# Antibody Fv variants against an acyl carrier protein

The target is the acyl carrier protein from Eubacteriales.

Target sequence: MEVFTMVFEKVKHTIMDILGIPKDEILLESHLYDELDADSLDLSQIILELENTYKIEIENEDIANFETVEDIVKHVESKLS

Starting Fv, numbered sequentially along each chain: VH: EVQLVESGGGLVQPGGSLRLSCAASEFSVSSSKMSWVRQAPGKGLEWVSVIIISGRTNYADSVKGRFTISRDNSKNTLYLQMNSLRAEDTGVYYCARGKGRPFAYWGQGTLVTVSS VL: DIQMTQSPSSLSASVGDRVTITCQASQDLLFSLNWYQQKPGKAPKLLIFDITKLQTGVPSRFSASGSGTDFTFTISSLQPEDIATYYCHQKVKKPWTFGQGTRLEIK

Folding the sequences together gives this model.
């Protein structure tokens, strides 16, 4: 799963940049709101950066349903296959 | 049933200190995002502070540097240490459990009065 | 900070009436607007989260809608137990702010 790993590393880096959380605390199972303390604005900014990086569009309805880091990674991966 | 019970409110002079407690049952405070929200008499609600699962904290600007949120997992209790109290800190203080985005569960509140 | 303005600040209505409360934000709230009910002497209670989603156990007469900066909360048929102050609330950006509240009275 080289695409999955590359996407996870990019998502992790993006979360670190926007939320200011050390990379080693960002796991696939990490809850965006309850563990990483994202607000909806933070999540929207994370998603915008990923959309620009991968030239994809992620619907607001899908964004609202993301709860974990893995949700983001899997969704981005699905848009690249 | 999830219950949150605040205590430690009382009358205190300006410049004084007070420590509020919020005892939780039916869930672990260390496994939830926990907040304090206050309400001045006859006024609306104001978010004060949050501690997230990792232990990171955030504060409203009006209390930053004066208030400290913490938790004690062995007692399953959330705390708010309030220092350098001012008259505008008067109000009912609620602890609230966040689950995702909303404040899903609230305690009954404890009254803090800061007066000469 | 995101300012939240509710209208009206208070209202009086009869049992069975349709009641509408609005909330206006100074910035786009995306998908993060909640509504709380606070009965006199009691703690707030979550009614609606993420703009339109009804919390478990909340009667279906409560509903809400909106997008962007303009949001509406509705009680389809007012009941005596609905006497309360209602608050909108955003978790888009810290500090997480509430509207000033709407006091609802029953004639």
């Amino acid at each position: 799963m080289e695409v999955f790993t590359m996407v996870f590393e990019k998502v992790k880096h993006t979360i670190m940049d926007i939320l200011g959380i050390p990379k080693d605390e960002i796991l696939l199972e990490s809850h965006l709101y309850d563990e990483l303390d994202a607000d909806s604005l933070d999540l929207s900014q994370i998603i915008l950066e990923l959309e620009n990086t991968y030239k994809i569009e992620i619907e607001n309805e899908d964004i609202a349903n993301f709860e974990t880091v893995e949700d983001i990674v899997k969704h981005v991966e699905s848009k690249l296959s | 049933e999830v219950q949150l019970v605040e205590s430690g409110g009382g009358l205190v002079q300006p410049g004084g200190s007070l420590r509020l407690s919020c005892a939780a049952s039916e869930f672990s405070v260390s496994s939830s995002k926990m907040s304090w929200v206050r309400q001045a008499p006859g006024k609306g609600l104001e978010w004060v502070s949050v501690i997230i699962i990792s232990g990171r904290t955030n504060y409203a600007d009006s209390v930053k540097g004066r208030f400290t949120i913490s938790r004690d997992n062995s007692k399953n209790t959330l705390y708010l240490q309030m220092n350098s109290l001012r008259a505008e800190d008067t109000g009912v203080y609620y602890c609230a459990r966040g689950k995702g985005r909303p404040f899903a569960y609230w305690g009954q509140g404890t009254l803090v009065t800061v007066s000469s | 900070d995101i300012q939240m303005t509710q209208s009206p600040s208070s209202l009086s209505a009869s049992v069975g009436d349709r009641v509408t409360i609005t909330c206006q934000a100074s910035q786009d709230l995306l998908f993060s607007l909640n509504w709380y009910q606070q009965k006199p002497g009691k703690a707030p209670k979550l009614l609606i989260f993420d703009i339109t989603k009804l919390q478990t156990g909340v009667p279906s007469r409560f509903s809400a809608s909106g997008s962007g900066t303009d949001f509406t909360f509705t009680i389809s048929s007012l009941q005596p137990e609905d006497i309360a102050t209602y608050y909108c609330h955003q978790k888009v950006k810290k500090p997480w702010t509430f509207g000033q509240g709407t006091r609802l009275e029953i004639k």

Every structure and binding outcome here comes from prediction rather than measurement.

## Variant 1

When VH I52N, S54R and G100N go into the starting design, predicted affinity falls sharply. In the starting design, VH Ile52 rests against target Asp37, VH Ser54 grazes target Glu35, and the VH Gly100 backbone hydrogen-bonds to target Asp34. The variant has no reliable pose, so the responsible substitution cannot be identified. The starting design remains the incumbent.

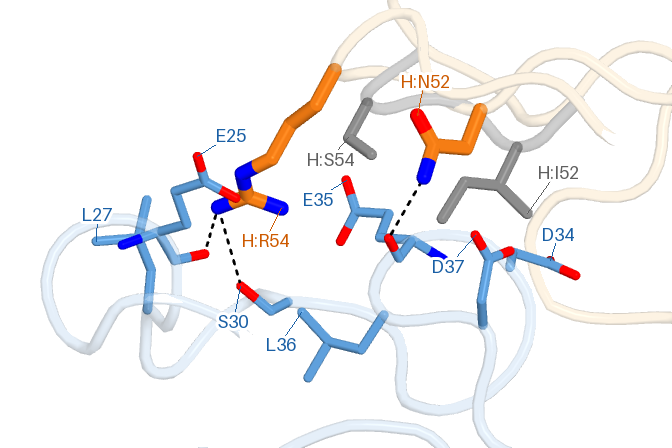
VH I52N and S54R near target Asp34, Glu35 and Asp37, with old side chains gray, new ones orange and target residues blue. Dashes in these pictures mark polar contacts in a single prediction; only those that persist from model to model count as bonds in the text.

## Variant 2

In the variant with VH R56K, VH N58R and VL L30R, the modelled hold on the target is weaker. The incumbent has a salt bridge from VH Arg56 to target Glu25, a hydrogen bond from VH Asn58 to target Asp37, and VL Leu30 against target Ser40. The variant's placement is uncertain, but extra positive charge alone appears insufficient, even against this acidic surface.

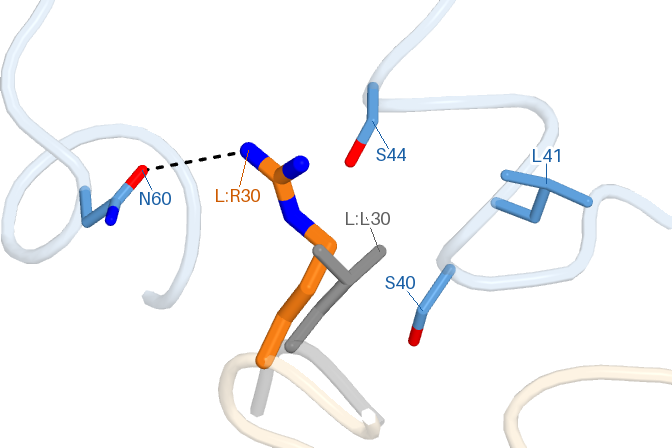
VL L30R near target Ser40, Leu41 and Ser44.

## Variant 3

Next come VH R56S and K99T. Predicted call: greatly reduced binding. Serine cannot reproduce the salt bridge from VH Arg56 to target Glu25, and threonine removes the charge of VH Lys99, which only brushes target Asp34. Weaker electrostatic attraction is a plausible cause, though there is no dependable pose to check it against.

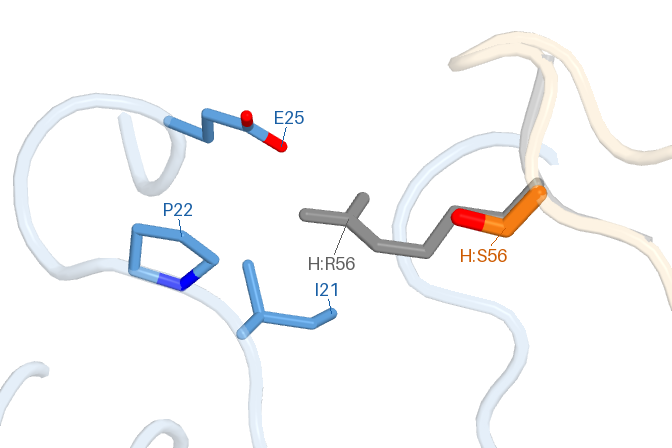
VH R56S, laid onto the earlier design's pose, near target Ile21, Pro22 and Glu25.

## Variant 4

Given VL L30F and V92I, the variant is expected to fall far short of the incumbent in binding. VL Leu30 lies against target Ser40, while VL Val92 in CDR-L3 forms a backbone-to-backbone hydrogen bond with target Leu41. Both substitutions add bulk beside the same target helix and might crowd it, although the new arrangement is unresolved.

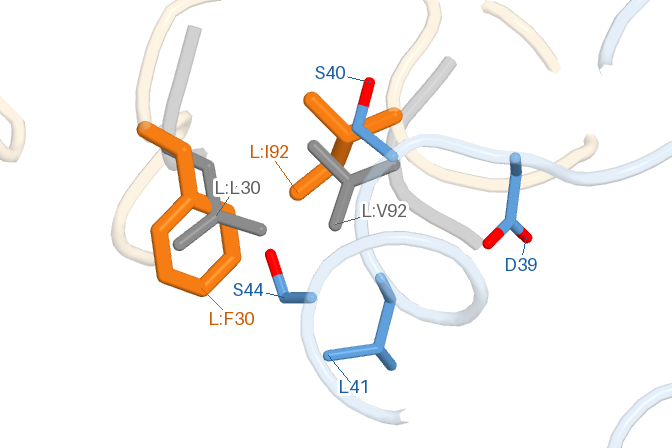
VL V92I and L30F near target Asp39, Ser40, Leu41 and Ser44.

## Variant 5

Together, VH K33R, VH R56Y and VL F31V greatly weaken predicted binding. VH Lys33 hydrogen-bonds to the backbone of target Tyr33 and leans on target Asp34, and arginine keeps its charge. Tyrosine at VH 56 cannot form the salt bridge to target Glu25, and valine offers less surface than VL Phe31, which covers target Ser40, Ile63 and Ala64. Without a trustworthy pose, these effects cannot be separated.

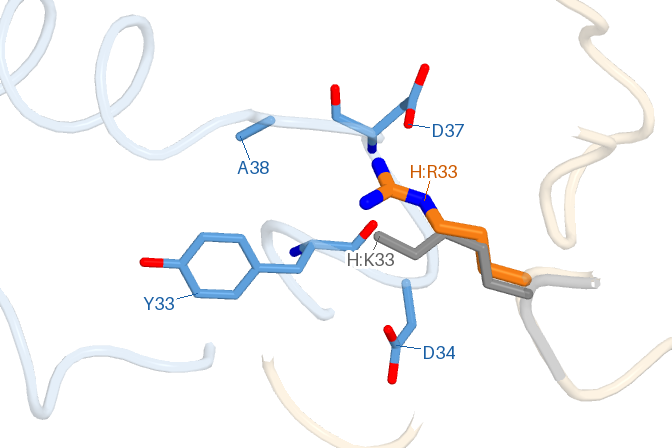
VH K33R, laid onto the earlier design's pose, near target Tyr33, Asp34 and Asp37.

## Variant 6

Entry for VH S54W, R56L and N58Y: relative to the incumbent, computed binding deteriorates. CDR-H2 trades polar side chains near target Glu35, Glu25 and Asp37 for bulky or hydrophobic ones. These may be poor partners for carboxylates, but the model does not settle on a pose. The starting design is still the incumbent.

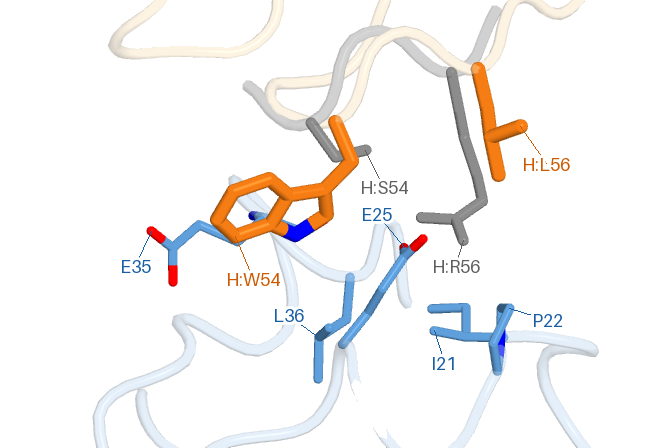
VH S54W and R56L, laid onto the earlier design's pose, near target Glu25, Glu35 and Leu36.

## Variant 7

With VH K33R, VH G100N and VL F31W in the binder, predicted affinity rises, and this variant becomes the incumbent. VH Arg33 keeps the hydrogen bond to the target Tyr33 backbone, packs against that residue and forms a salt bridge with target Asp34. VH Asn100 retains the backbone bond to target Asp34 and adds hydrogen bonds to target His31 and Glu67.

VL Trp31 preserves the phenylalanine's packing, extends it to target Leu43 and hydrogen-bonds to target Ser40, as suits a large ring with an NH donor. Each substitution adds contacts, so none earns sole credit. VH G100N and K33R also appear in variants 1 and 5, respectively, showing how a grouped loss can conceal an acceptable substitution.

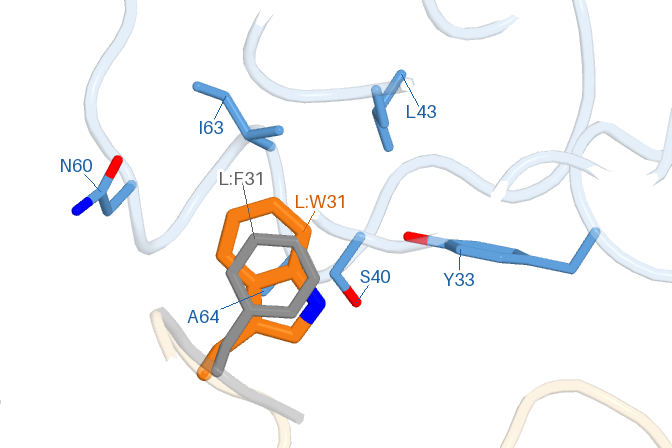
VL F31W among target Ser40, Leu43, Ile63 and Ala64.

## Variant 8

In the variant carrying VH G98N, VH K99N and VL W31L, the predicted hold on the target is much weaker. VH Gly98 and Lys99 have only marginal contact with target Asp34. Leucine at VL 31 lacks both tryptophan's broad face and its donor for target Ser40. That loss is a likely contributor, though no credible pose emerges and the CDR-H3 substitutions could also matter.

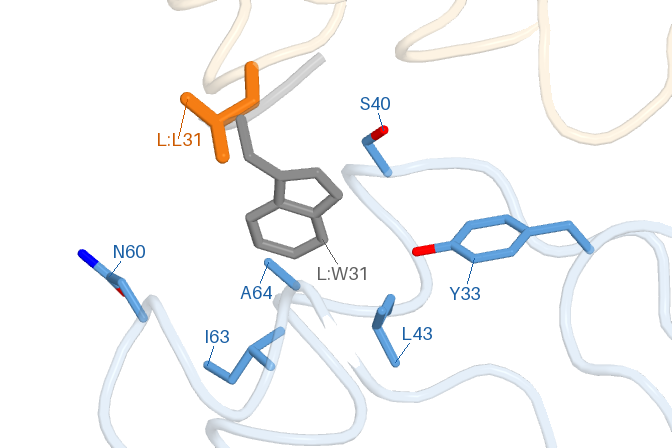
VL W31L near target Ser40, Leu43, Ile63 and Ala64.

## Variant 9

This variant pairs VH R33L with VL K53R. Predicted call: reduced binding. VH Leu33 merely grazes target Asp34, giving up arginine's salt bridge there along with its hydrogen bond and packing at target Tyr33. VL Arg53 turns a faint contact with target Asn65 into a hydrogen bond. This peripheral gain apparently cannot repay the loss at VH 33.

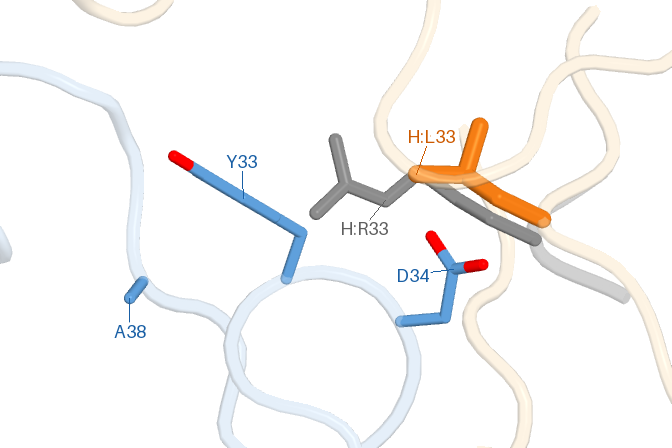
VH R33L near target Tyr33, Asp34 and Ala38.

## Variant 10

Given VH I53K, VL L30V and VL K94Y, binding is expected to fall well below the incumbent's. VH Ile53 sits against target Asp34 and Glu35, and VL Leu30 against target Ser40. VL Lys94 forms salt bridges with the target loop residues Asp37 and Asp39, which tyrosine cannot replace. Losing that charge pairing may be costly, but the pose is too uncertain to assign blame.

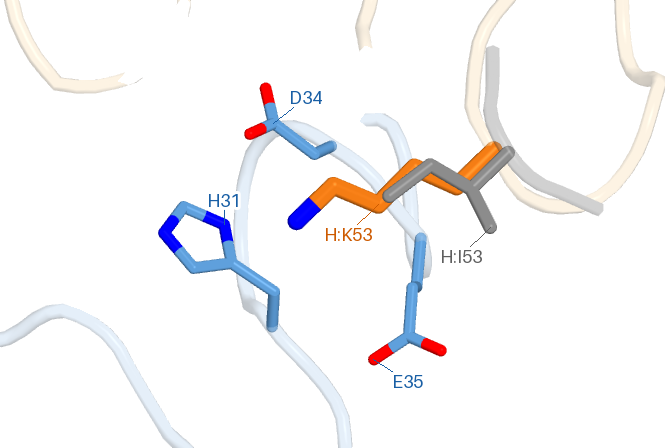
VH I53K, laid onto the earlier design's pose, near target His31, Asp34 and Glu35.

## Variant 11

Combining VH I52N and VL W31L severely weakens modelled binding. The pair replaces the isoleucine against target Asp37 and the tryptophan spanning target Ser40, Leu43, Ile63 and Ala64, and yields no reliable pose. Each substitution has appeared in an earlier losing variant, so both are suspect, but neither is isolated. Variant 7 stays the incumbent.

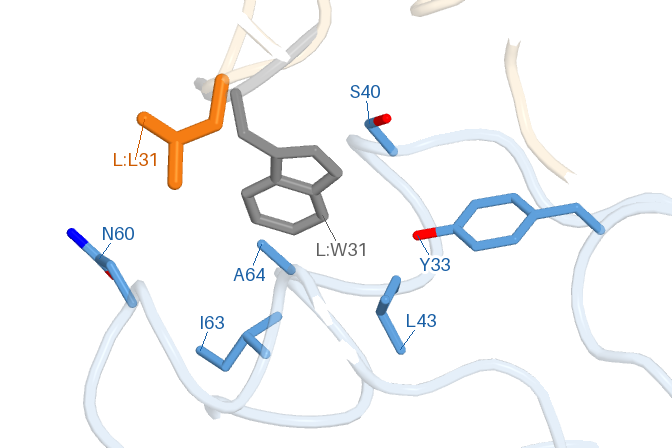
VL W31L beside target Tyr33, Ser40, Leu43 and Ile63.

## Variant 12

Entry for VH I52S and G98S: relative to the incumbent, predicted binding improves greatly, and both are carried forward. VH Ser52 keeps the contact with target Asp37 and adds a hydrogen bond to the target Glu35 backbone. Nearby, VH Ser54 gains a bond to that same backbone, while VH Arg33 packs against target Asp34 and bonds to the target Ala38 backbone.

A small hydroxyl side chain may let CDR-H2 settle more snugly against this polar stretch. VH Ser98 only skims target Asp34, as glycine does. The contacts therefore point to VH 52, although VH 98 could contribute through loop shape.

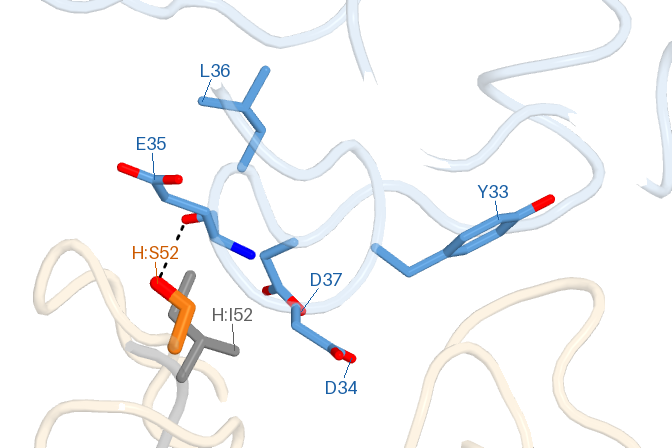
VH I52S near target Asp34, Glu35, Leu36 and Asp37.

## Variant 13

When VH S52N and S54L enter the binder, predicted affinity drops steeply. Both positions lose their hydrogen bonds to the target Glu35 backbone. VH Asn52 makes only glancing contacts, and VH Leu54 retains just the packing. VH Arg33 and VL Lys94 also lose their bonds to the backbones of target Ala38 and Asp37, respectively, and VL Lys93 leaves target Leu41.

New hydrogen bonds from VH Asn58 to target Asp37 and from VL Lys53 to target Asn65 do not compensate. Asparagine at VH 52 has now accompanied large losses against both isoleucine and serine, suggesting that fit matters here as well as polarity.

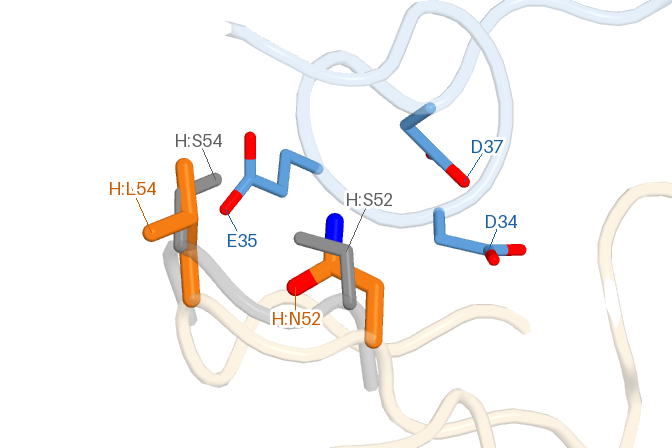
VH S52N and S54L near target Asp34, Glu35 and Asp37.

## Variant 14

In the variant with VH R33L and VL S32W, the computed hold on the target is far weaker. The incumbent's VH Arg33 forms salt bridges with target Asp34 and Asp37 and bonds to the backbones of target Tyr33 and Ala38. Leucine can supply none of this, consistent with variant 9. Tryptophan at VL 32 replaces a small hydrogen-bonding partner of target Ser40 and might cause crowding, but no firm pose is available to show it.

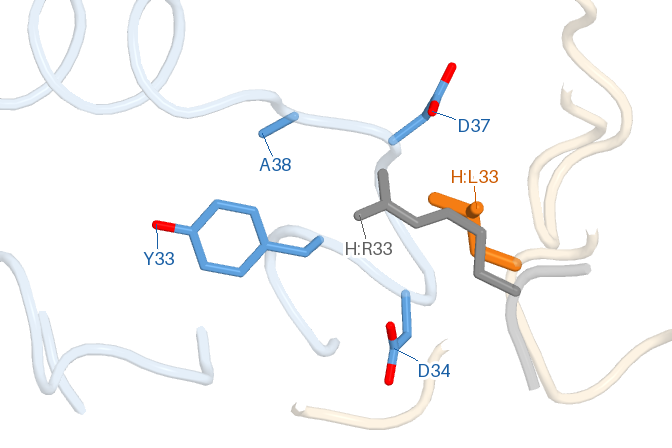
VH R33L near target Tyr33, Asp34, Asp37 and Ala38.

## Variant 15

Together, VH S28T and I53T improve predicted binding over variant 12, and both are kept. VH 28 has no steady target contact before or after. VH Thr53 preserves the backbone pairing and packing with target Asp34 and adds a hydrogen bond to its backbone, while giving up packing on target Glu35. Threonine's hydroxyl, on a branched side chain like isoleucine's, plausibly explains the gain, though it is not tested alone.

Elsewhere, VH Ser52 shifts its packing from target Asp37 to Glu35, VH Arg56 meets target Leu36, and VL Val92 adds a backbone bond with target Ser40. VH Arg33 loses its salt bridge to target Asp34 and its bond to target Ala38, but stays paired with target Asp37.

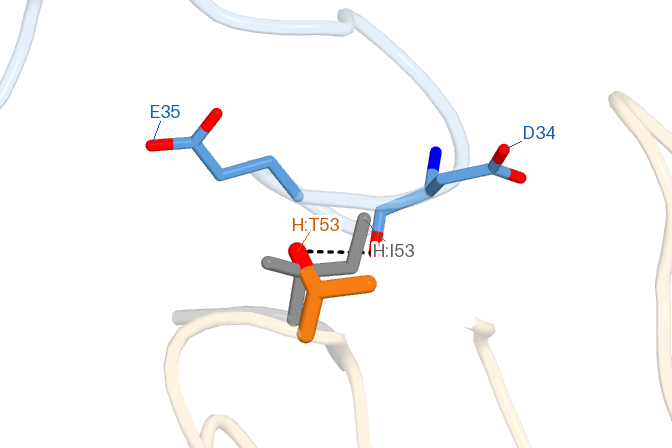
VH I53T beside target Asp34 and Glu35.

## What the predictions favor

The best design overall is variant 15, with a confidently modelled interface and far better predicted binding than the start. It carries VH S28T, K33R, I52S, I53T, G98S and G100N, plus VL F31W.

Final sequences: VH: EVQLVESGGGLVQPGGSLRLSCAASEFTVSSSRMSWVRQAPGKGLEWVSVISTSGRTNYADSVKGRFTISRDNSKNTLYLQMNSLRAEDTGVYYCARSKNRPFAYWGQGTLVTVSS VL: DIQMTQSPSSLSASVGDRVTITCQASQDLLWSLNWYQQKPGKAPKLLIFDITKLQTGVPSRFSASGSGTDFTFTISSLQPEDIATYYCHQKVKKPWTFGQGTRLEIK

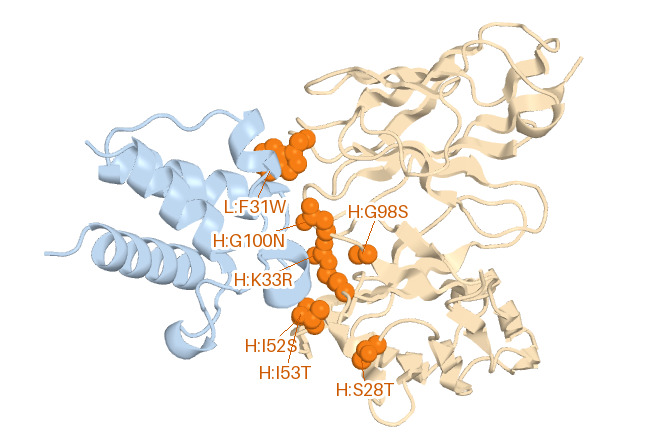
The whole final complex, with the target pale blue, the binder pale orange and side chains that differ from the start as orange spheres.

Along the acidic stretch from target Asp34 to Asp39, the predictions favor well-placed positive charges and compact hydrogen-bond donors. Arginine at VH 33 and lysine at VL 94 pair with target aspartates, supported by VL Trp96 at target Asp39. Serine, threonine and serine at VH 52, 53 and 54 engage the backbone of target Asp34 and Glu35. In CDR-H3, VH Asn100 reaches target Asp34 and Glu67, and VH Arg101 holds target Tyr33 and Ala64.

The patch formed by target Ser40, Ile63 and Ala64 favors a large aromatic side chain at VL 31, with tryptophan also supplying a hydrogen bond. Beside it, VL Leu30, Ser32 and Val92 fit against the helix bearing target Ser40 and Leu41. Arginine is worth keeping at VH 56, since every variant replacing it fares worse, although it ends up against target Ile21 and Leu36 without its original salt bridge.

The predictions disfavor leucine at VH 33, asparagine at VH 52, large hydrophobic side chains at VH 54, smaller aliphatic ones at VL 31, loss of charge at VL 94 and added bulk around target Ser40 at VL 30, 32 and 92. Because every variant combines substitutions, these single-position preferences remain inferences.